# A helical minibinder against a Tumebacillus KOW domain-containing protein

The surface that the binder covers on this KOW domain-containing protein from Tumebacillus runs from the amino terminus, across strands and a proline-bearing loop, to a helix near the end of the chain. Much of it is nonpolar. The binder, 84 residues long, meets it with its second and third helices.

Target sequence: MRPHLGQIVLVTQGKETGNYAVIVGIPGPKTVLLADGAKRKSDAPKRKNLAHIQLLPHRDEVLTAELEQKGQVQNALLRGCLNRFKRSFVQSNDEAKRGSDLSGER

Starting binder: NKEKKKVKKTARELKKLFEKEIEKYEKEFGKLKNDDEAEKMFKKLQKITAKYFKKKKLSERIKEKAMKPVVKIMNKLIMENMVQ

Predicted structure:
Amino acid sequence: MRPHLGQIVLVTQGKETGNYAVIVGIPGPKTVLLADGAKRKSDAPKRKNLAHIQLLPHRDEVLTAELEQKGQVQNALLRGCLNRFKRSFVQSNDEAKRGSDLSGER
Amino acid sequence: NKEKKKVKKTARELKKLFEKEIEKYEKEFGKLKNDDEAEKMFKKLQKITAKYFKKKKLSERIKEKAMKPVVKIMNKLIMENMVQ
Repeated sequence: MRPHLGQIVLVTQGKETGNYAVIVGIPGPKTVLLADGAKRKSDAPKRKNLAHIQLLPHRDEVLTAELEQKGQVQNALLRGCLNRFKRSFVQSNDEAKRGSDLSGER
Repeated sequence: NKEKKKVKKTARELKKLFEKEIEKYEKEFGKLKNDDEAEKMFKKLQKITAKYFKKKKLSERIKEKAMKPVVKIMNKLIMENMVQ
């Protein structure tokens, strides 16, 4: 599997092991830029080697579209992306869609 | 300790359900051919997980703790079923 913009990953090495993050950049063939909209904000993404993450076959449609169109995303959208991912494990498809409507901060 | 055993049991039971779904797919269509097919399978396994959590009426704490091992199992099984 290859890295894609808007793809969710599980961090497997380092301080943030066990956390989910989103690919917001692909600076090289074995490297990604990660953000979560909380500890790792979109304006200061973390560079990670592919060996230190698990690529999950899951891309957030809303976030991916924004990244492809603008090349950047707001922190609230990143947090919404990760929330939708987590909710998809505990809710039906209809319930997961309801949770995609975020309001508030940028 | 009792919570850890419940999380392990949950992950083990879901692994069996994931294996059945992947085997069913493989019999009909073969291995997953590309990233799009892997994504569709991952979504199917997510739905299976959600249905299992609802059916077993697991607490939010158990679901939260089970999510990471379950995601790891899903990813491993999908990658093992991909071509190349």

None of these binders has been made or tested, and both their structures and their binding effects are computed.

In the starting model, the binder's Phe42, Met67 and Val71 gather around the target's Phe89, while the binder's Asp35 and Met79 reach the target's Met1. Each mutant is built on the current lead, the best design so far, and compared with it. Edits carry forward only when the mutant takes the lead.

## 1. Glutamine 46 to glycine, methionine 67 to leucine, glutamate 80 to alanine

For this mutant, predicted affinity falls sharply relative to the starting design. Originally, binder Gln46 hydrogen-bonds to target Ser88, binder Met67 lies against target Tyr20, Phe85, Lys86 and Phe89, and binder Glu80 has no stable contact. The mutant cannot be placed reliably. Glycine may weaken the second helix, but the three effects cannot be separated.

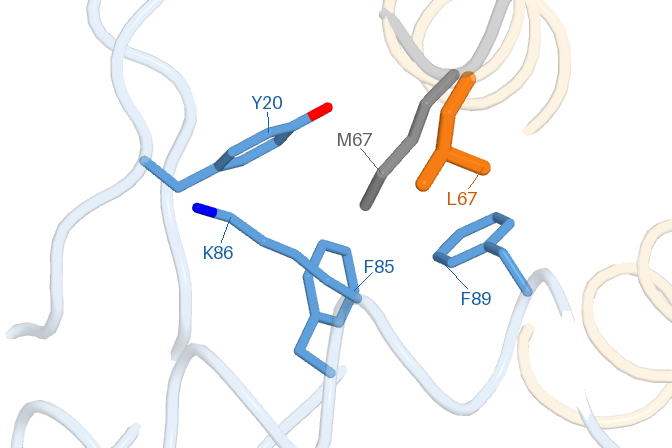
Methionine 67 to leucine, overlaid on the earlier pose, with the old side chain gray, the new one orange, and target Tyr20, Phe85, Lys86 and Phe89 blue. Here and below, any dashes link polar atoms that lie close in one sampled model; only those that persist from model to model count as bonds in the text.

## 2. Methionine 79 to tryptophan

As a result of this edit, modelled affinity is neither gained nor lost. Tryptophan keeps methionine's contacts with target Met1 and Pro57 and adds a hydrogen bond to the backbone of target Leu55. The extra bond brings no evident benefit, and methionine stays.

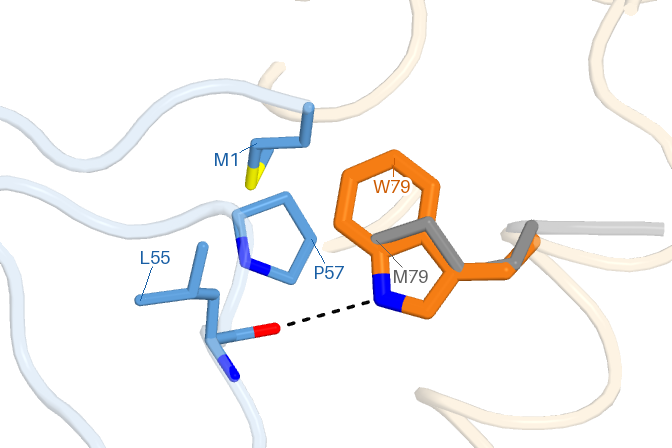
Methionine 79 to tryptophan, beside target Met1, Leu55 and Pro57.

## 3. Aspartate 35 to lysine, phenylalanine 42 to tyrosine

These edits produce much looser predicted binding than the current lead's. In the lead, binder Asp35 hydrogen-bonds to target His4, and binder Phe42 nestles among target Pro57, His58, Phe85 and Phe89. No dependable arrangement emerges for the mutant. Either the charge reversal or a hydroxyl in largely nonpolar surroundings could be responsible.

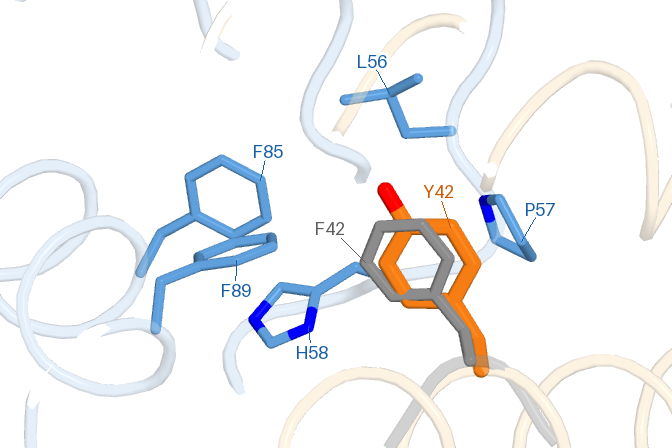
Phenylalanine 42 to tyrosine, overlaid on the earlier pose, among target Pro57, His58, Phe85 and Phe89.

## 4. Lysine 68 to threonine

For the threonine mutant, predicted affinity rises greatly, and it becomes the current lead. Lysine touches only target Gly18, whereas threonine rests on target Leu10 and hydrogen-bonds to target Tyr20. A short side chain offering both a methyl and a hydroxyl appears to suit this strand surface, where a leucine lies near a tyrosine.

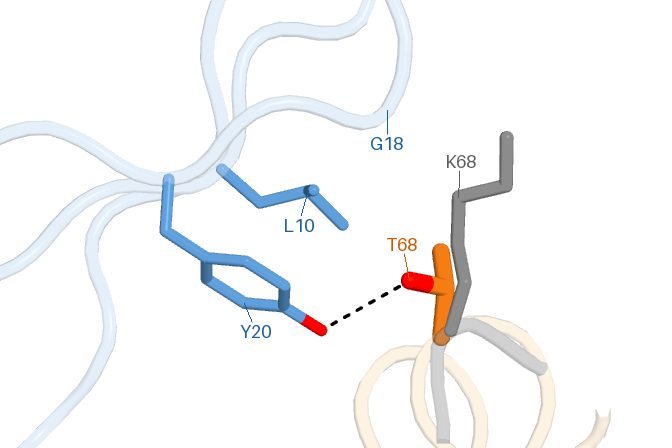
Lysine 68 to threonine, with target Leu10, Gly18 and Tyr20.

## 5. Glutamine 46 to lysine, alanine 50 to asparagine

With these edits, computed affinity is gained, and both enter the current lead. Binder Gln46, by now contacting only target Phe89, gives way to a lysine that also lies along target Ser88 and hydrogen-bonds to it. Binder Asn50 bonds to the Ser88 backbone, where alanine only grazes the surface. Elsewhere, binder Asp35 and Lys63 gain bonds to the backbone of target Arg2 and Val90, respectively. The added polar contacts plausibly explain the gain, though neither edit can be credited alone.

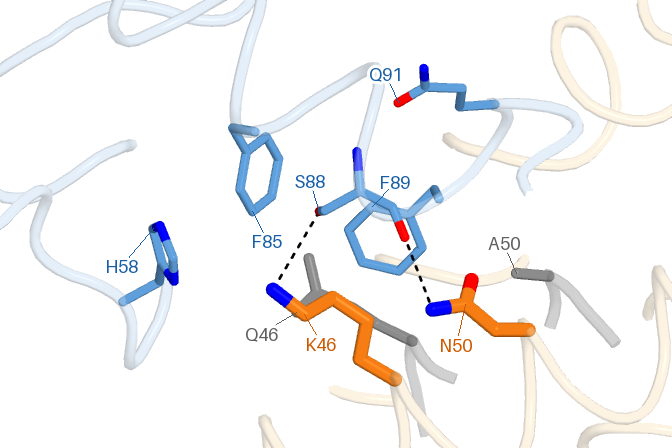
Glutamine 46 to lysine and alanine 50 to asparagine, near target Ser88, Phe89 and Gln91.

## 6. Isoleucine 22 to leucine

This edit gives predicted binding equivalent to the current lead's and is not kept. The position lies in the binder's first helix, where neither isomer makes lasting contact with the target.

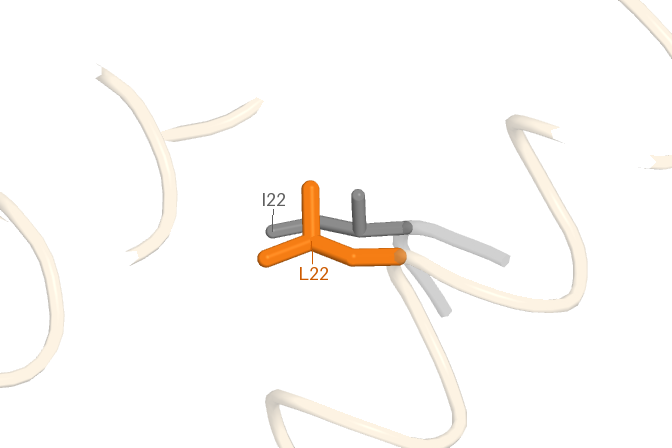
Isoleucine 22 to leucine, with no target residue near enough to draw.

## 7. Phenylalanine 42 to methionine, glutamate 60 to aspartate

For this pair, expected affinity drops steeply. The mutant has no trustworthy placement on the target. Since binder Glu60 only brushes target Val90, the likelier cause is the loss of the binder's Phe42 ring, whose flat face may fit target Pro57, Phe85 and Phe89 better than a flexible chain.

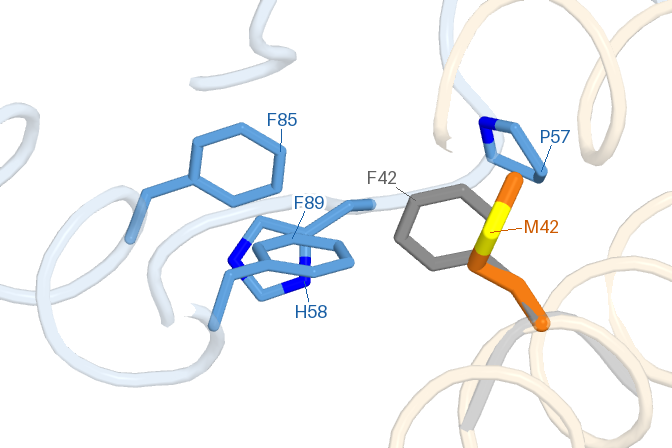
Phenylalanine 42 to methionine, overlaid on the earlier pose, with target Pro57, His58, Phe85 and Phe89.

## 8. Methionine 79 to tyrosine

Through this edit, much predicted affinity is lost. Methionine lies against target Met1 and Pro57, but with tyrosine the binding geometry becomes uncertain. Because the larger tryptophan is tolerated, bulk alone is an unlikely cause, and the contacts leave the result unexplained.

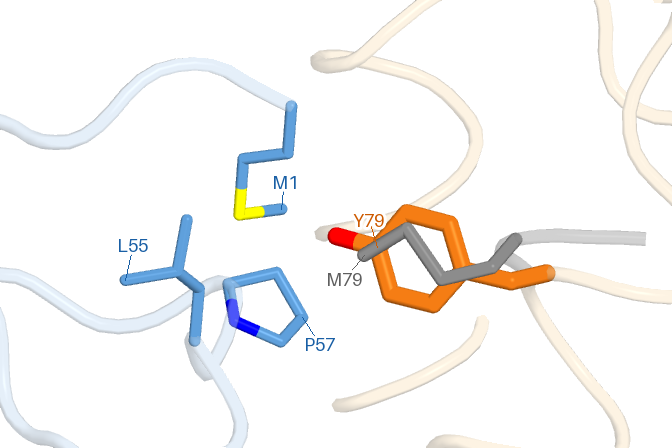
Methionine 79 to tyrosine, beside target Met1, Leu55 and Pro57.

## 9. Aspartate 35 to histidine, alanine 38 to leucine, glutamate 64 to methionine

Together these produce far weaker modelled binding. Binder Asp35 touches target Met1 and hydrogen-bonds to target His4 and the Arg2 backbone, whereas histidine merely skims target Arg59. Binder Leu38 hardly reaches target Pro57, and neighboring Glu39 loses its contact there. Binder Met64 settles on target Val90, apparently too little to offset these losses.

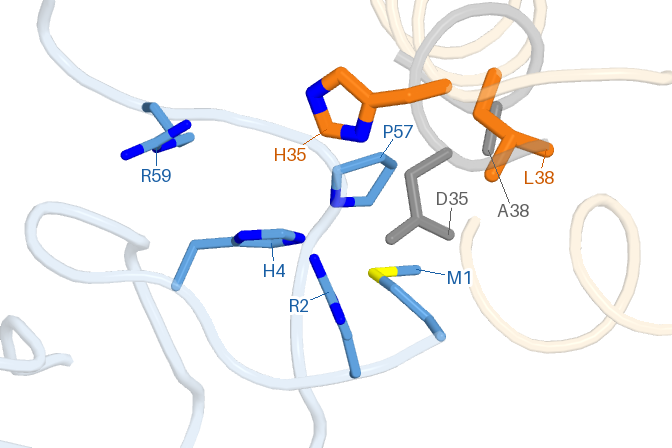
Aspartate 35 to histidine and alanine 38 to leucine, with target Met1, Arg2, His4, Pro57 and Arg59.

## 10. Phenylalanine 42 to leucine, glutamate 60 to leucine, methionine 67 to arginine

For this mutant, predicted affinity falls far below the current lead's. Binder Leu42 keeps only target Pro57, and binder Arg67 retains target Lys86 and Phe89 but gives up Tyr20 and Phe85. Closer contact of binder Leu60 with target Val90, and of binder Ala38 with target Pro57, seems a poor exchange for packing against the target's aromatic rings.

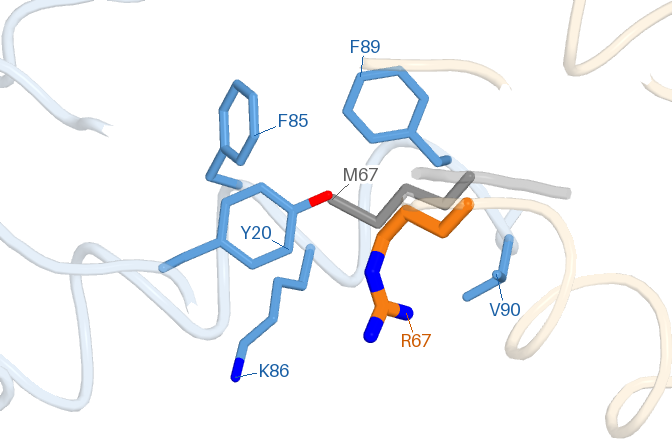
Methionine 67 to arginine, with target Tyr20, Phe85, Lys86 and Phe89.

## 11. Glutamate 13 to aspartate, glutamate 60 to asparagine

After these edits, computed affinity shows neither gain nor loss, and the current lead stands. Binder position 13 has no stable target contact in either form. Binder Asn60 sits more closely on target Val90 than glutamate does, suggesting that this peripheral contact adds little.

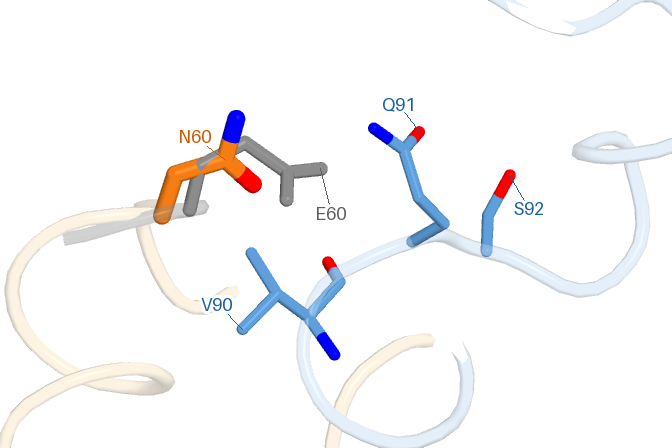
Glutamate 60 to asparagine, near target Val90, Gln91 and Ser92.

## 12. Alanine 38 to leucine, glutamate 60 to serine, glutamate 64 to valine

This combination produces much looser predicted binding. All three positions are marginal contacts beforehand, and none improves. Meanwhile, binder Asp35 loses target Met1 and Arg2, and binder Glu39 loses target Pro57. Mutant 9 also carries Leu38 and shows similar losses, so the leucine may displace its neighbors, although it is never tested alone.

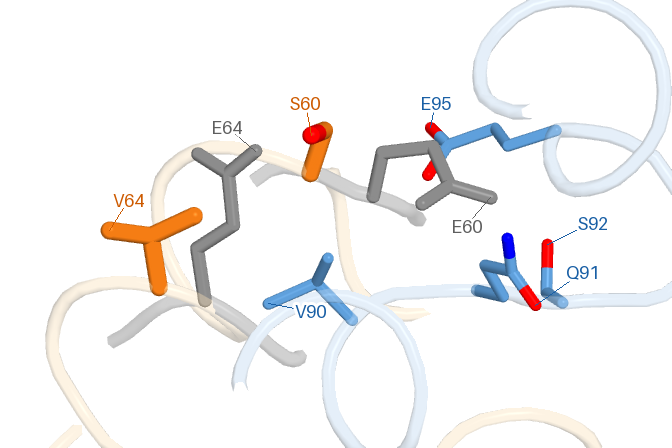
Glutamate 60 to serine and glutamate 64 to valine, near target Val90, Gln91, Ser92 and Glu95.

## 13. Lysine 63 to arginine, methionine 67 to leucine

For this mutant, modelled affinity stays level, and the current lead is unchanged. Binder Arg63 touches target Val90 without lysine's backbone hydrogen bond. Binder Leu67 keeps target Lys86 and Phe89 while releasing Tyr20 and Phe85. This tolerance suggests that leucine is not the main liability in mutant 1, and that the same lost contacts do not alone explain mutant 10.

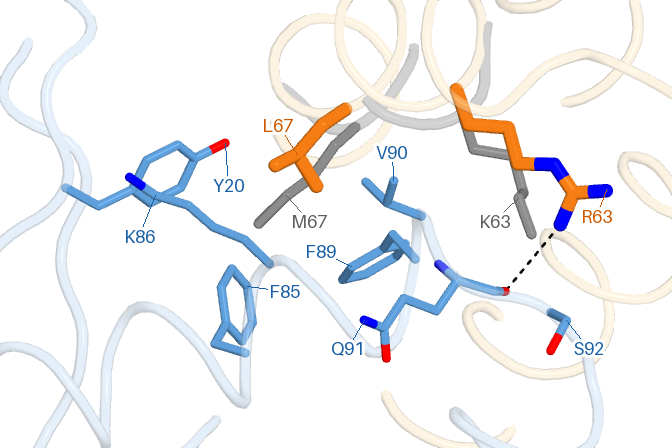
Lysine 63 to arginine and methionine 67 to leucine, with target Tyr20, Phe85, Lys86, Phe89 and Val90.

## 14. Methionine 74 to glutamine

As a result of this edit, a great deal of predicted affinity is lost. Methionine presses against target Phe89, but glutamine finds no lasting partner and the binder adopts a different pose. The side chains are similar in length, so polarity is the probable cause: an amide is costly to bury without hydrogen-bond partners.

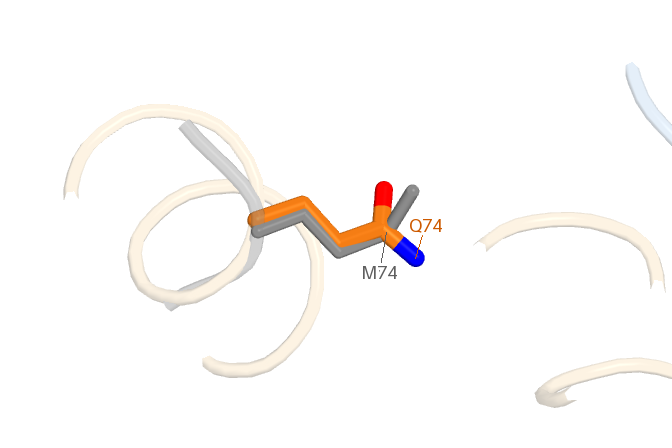
Methionine 74 to glutamine, with the old binder overlaid on the new pose and no target residue near enough to draw.

## 15. Lysine 46 to tyrosine, threonine 49 to leucine, glutamate 64 to valine

Compared with the current lead, these edits give far weaker expected binding. In the lead, binder Lys46 hydrogen-bonds to target Ser88, while binder Thr49 and Glu64 lightly touch target Phe89 and Val90, respectively. The mutant's position is unresolved, so disruption around Ser88 is only a possible explanation.

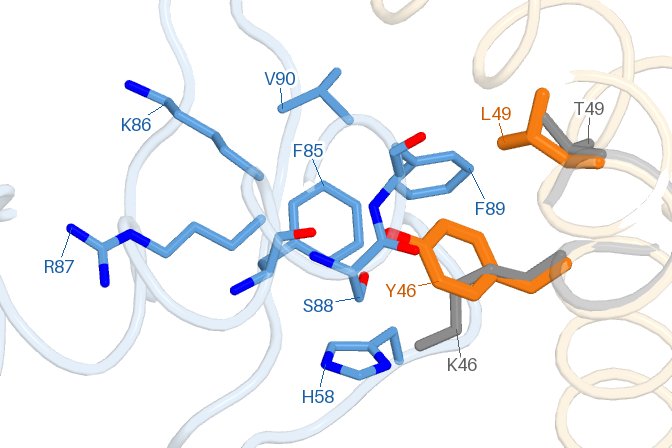
Lysine 46 to tyrosine and threonine 49 to leucine, overlaid on the earlier pose, near target Phe85, Ser88 and Phe89.

## 16. Lysine 63 to arginine, valine 71 to isoleucine, asparagine 75 to methionine

For this mutant, predicted affinity rises, and it becomes the current lead. Binder Ile71 adds target Tyr20 and Phe85 to valine's contacts with Leu56 and Phe89. Binder Met75 trades a hydrogen bond to the target's Leu55 backbone for broader packing across Gln54, Leu56 and Pro57. Binder Arg63 here preserves the bond to the target's Val90 backbone. Fuller nonpolar packing plausibly outweighs losses elsewhere, including binder Phe42's contact with target His58, but no edit is isolated.

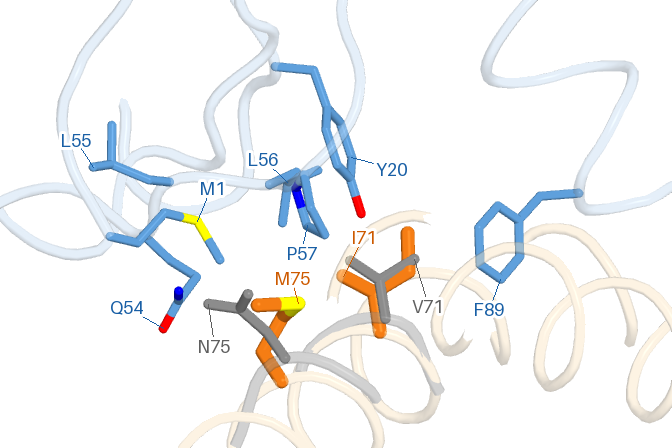
Valine 71 to isoleucine and asparagine 75 to methionine, with target Tyr20, Gln54, Leu56, Pro57 and Phe89.

## What the target wants from a binder

Mutant 16 is the best design overall, with far stronger predicted binding than the start. It carries Lys46, Asn50, Arg63, Thr68, Ile71 and Met75.

Final binder: NKEKKKVKKTARELKKLFEKEIEKYEKEFGKLKNDDEAEKMFKKLKKITNKYFKKKKLSERIREKAMTPVIKIMMKLIMENMVQ

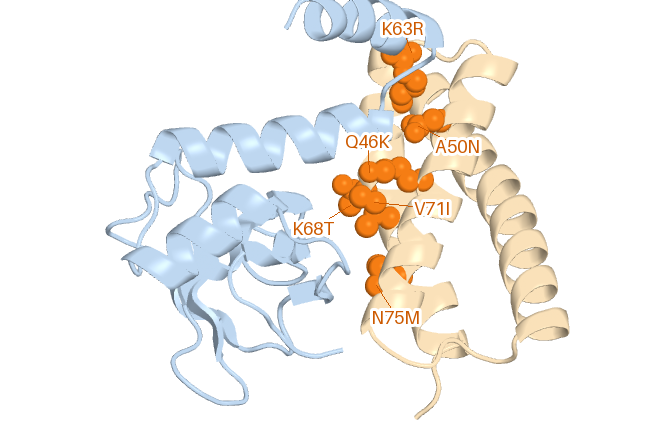
The final complex, with the target pale blue, the binder pale orange, and side chains that differ from the start as orange spheres.

The predictions favor a nonpolar core around target Phe89, formed by binder Phe42, Met67, Ile71 and Met74 and extended toward target Pro57 by Met75. Leucine appears acceptable at binder position 67. Around this core they favor hydrogen-bonding side chains: binder Thr68 for target Tyr20, the clearest single gain, binder Lys46 and Asn50 for target Ser88, and lysine or arginine at binder position 63 for the target's Val90 backbone.

They disfavor glutamine at binder position 74 and tyrosine at 79. Less certainly, since these edits always come with others, they argue against replacing the binder's Phe42 or Asp35, enlarging its Ala38, or placing glycine or tyrosine at position 46.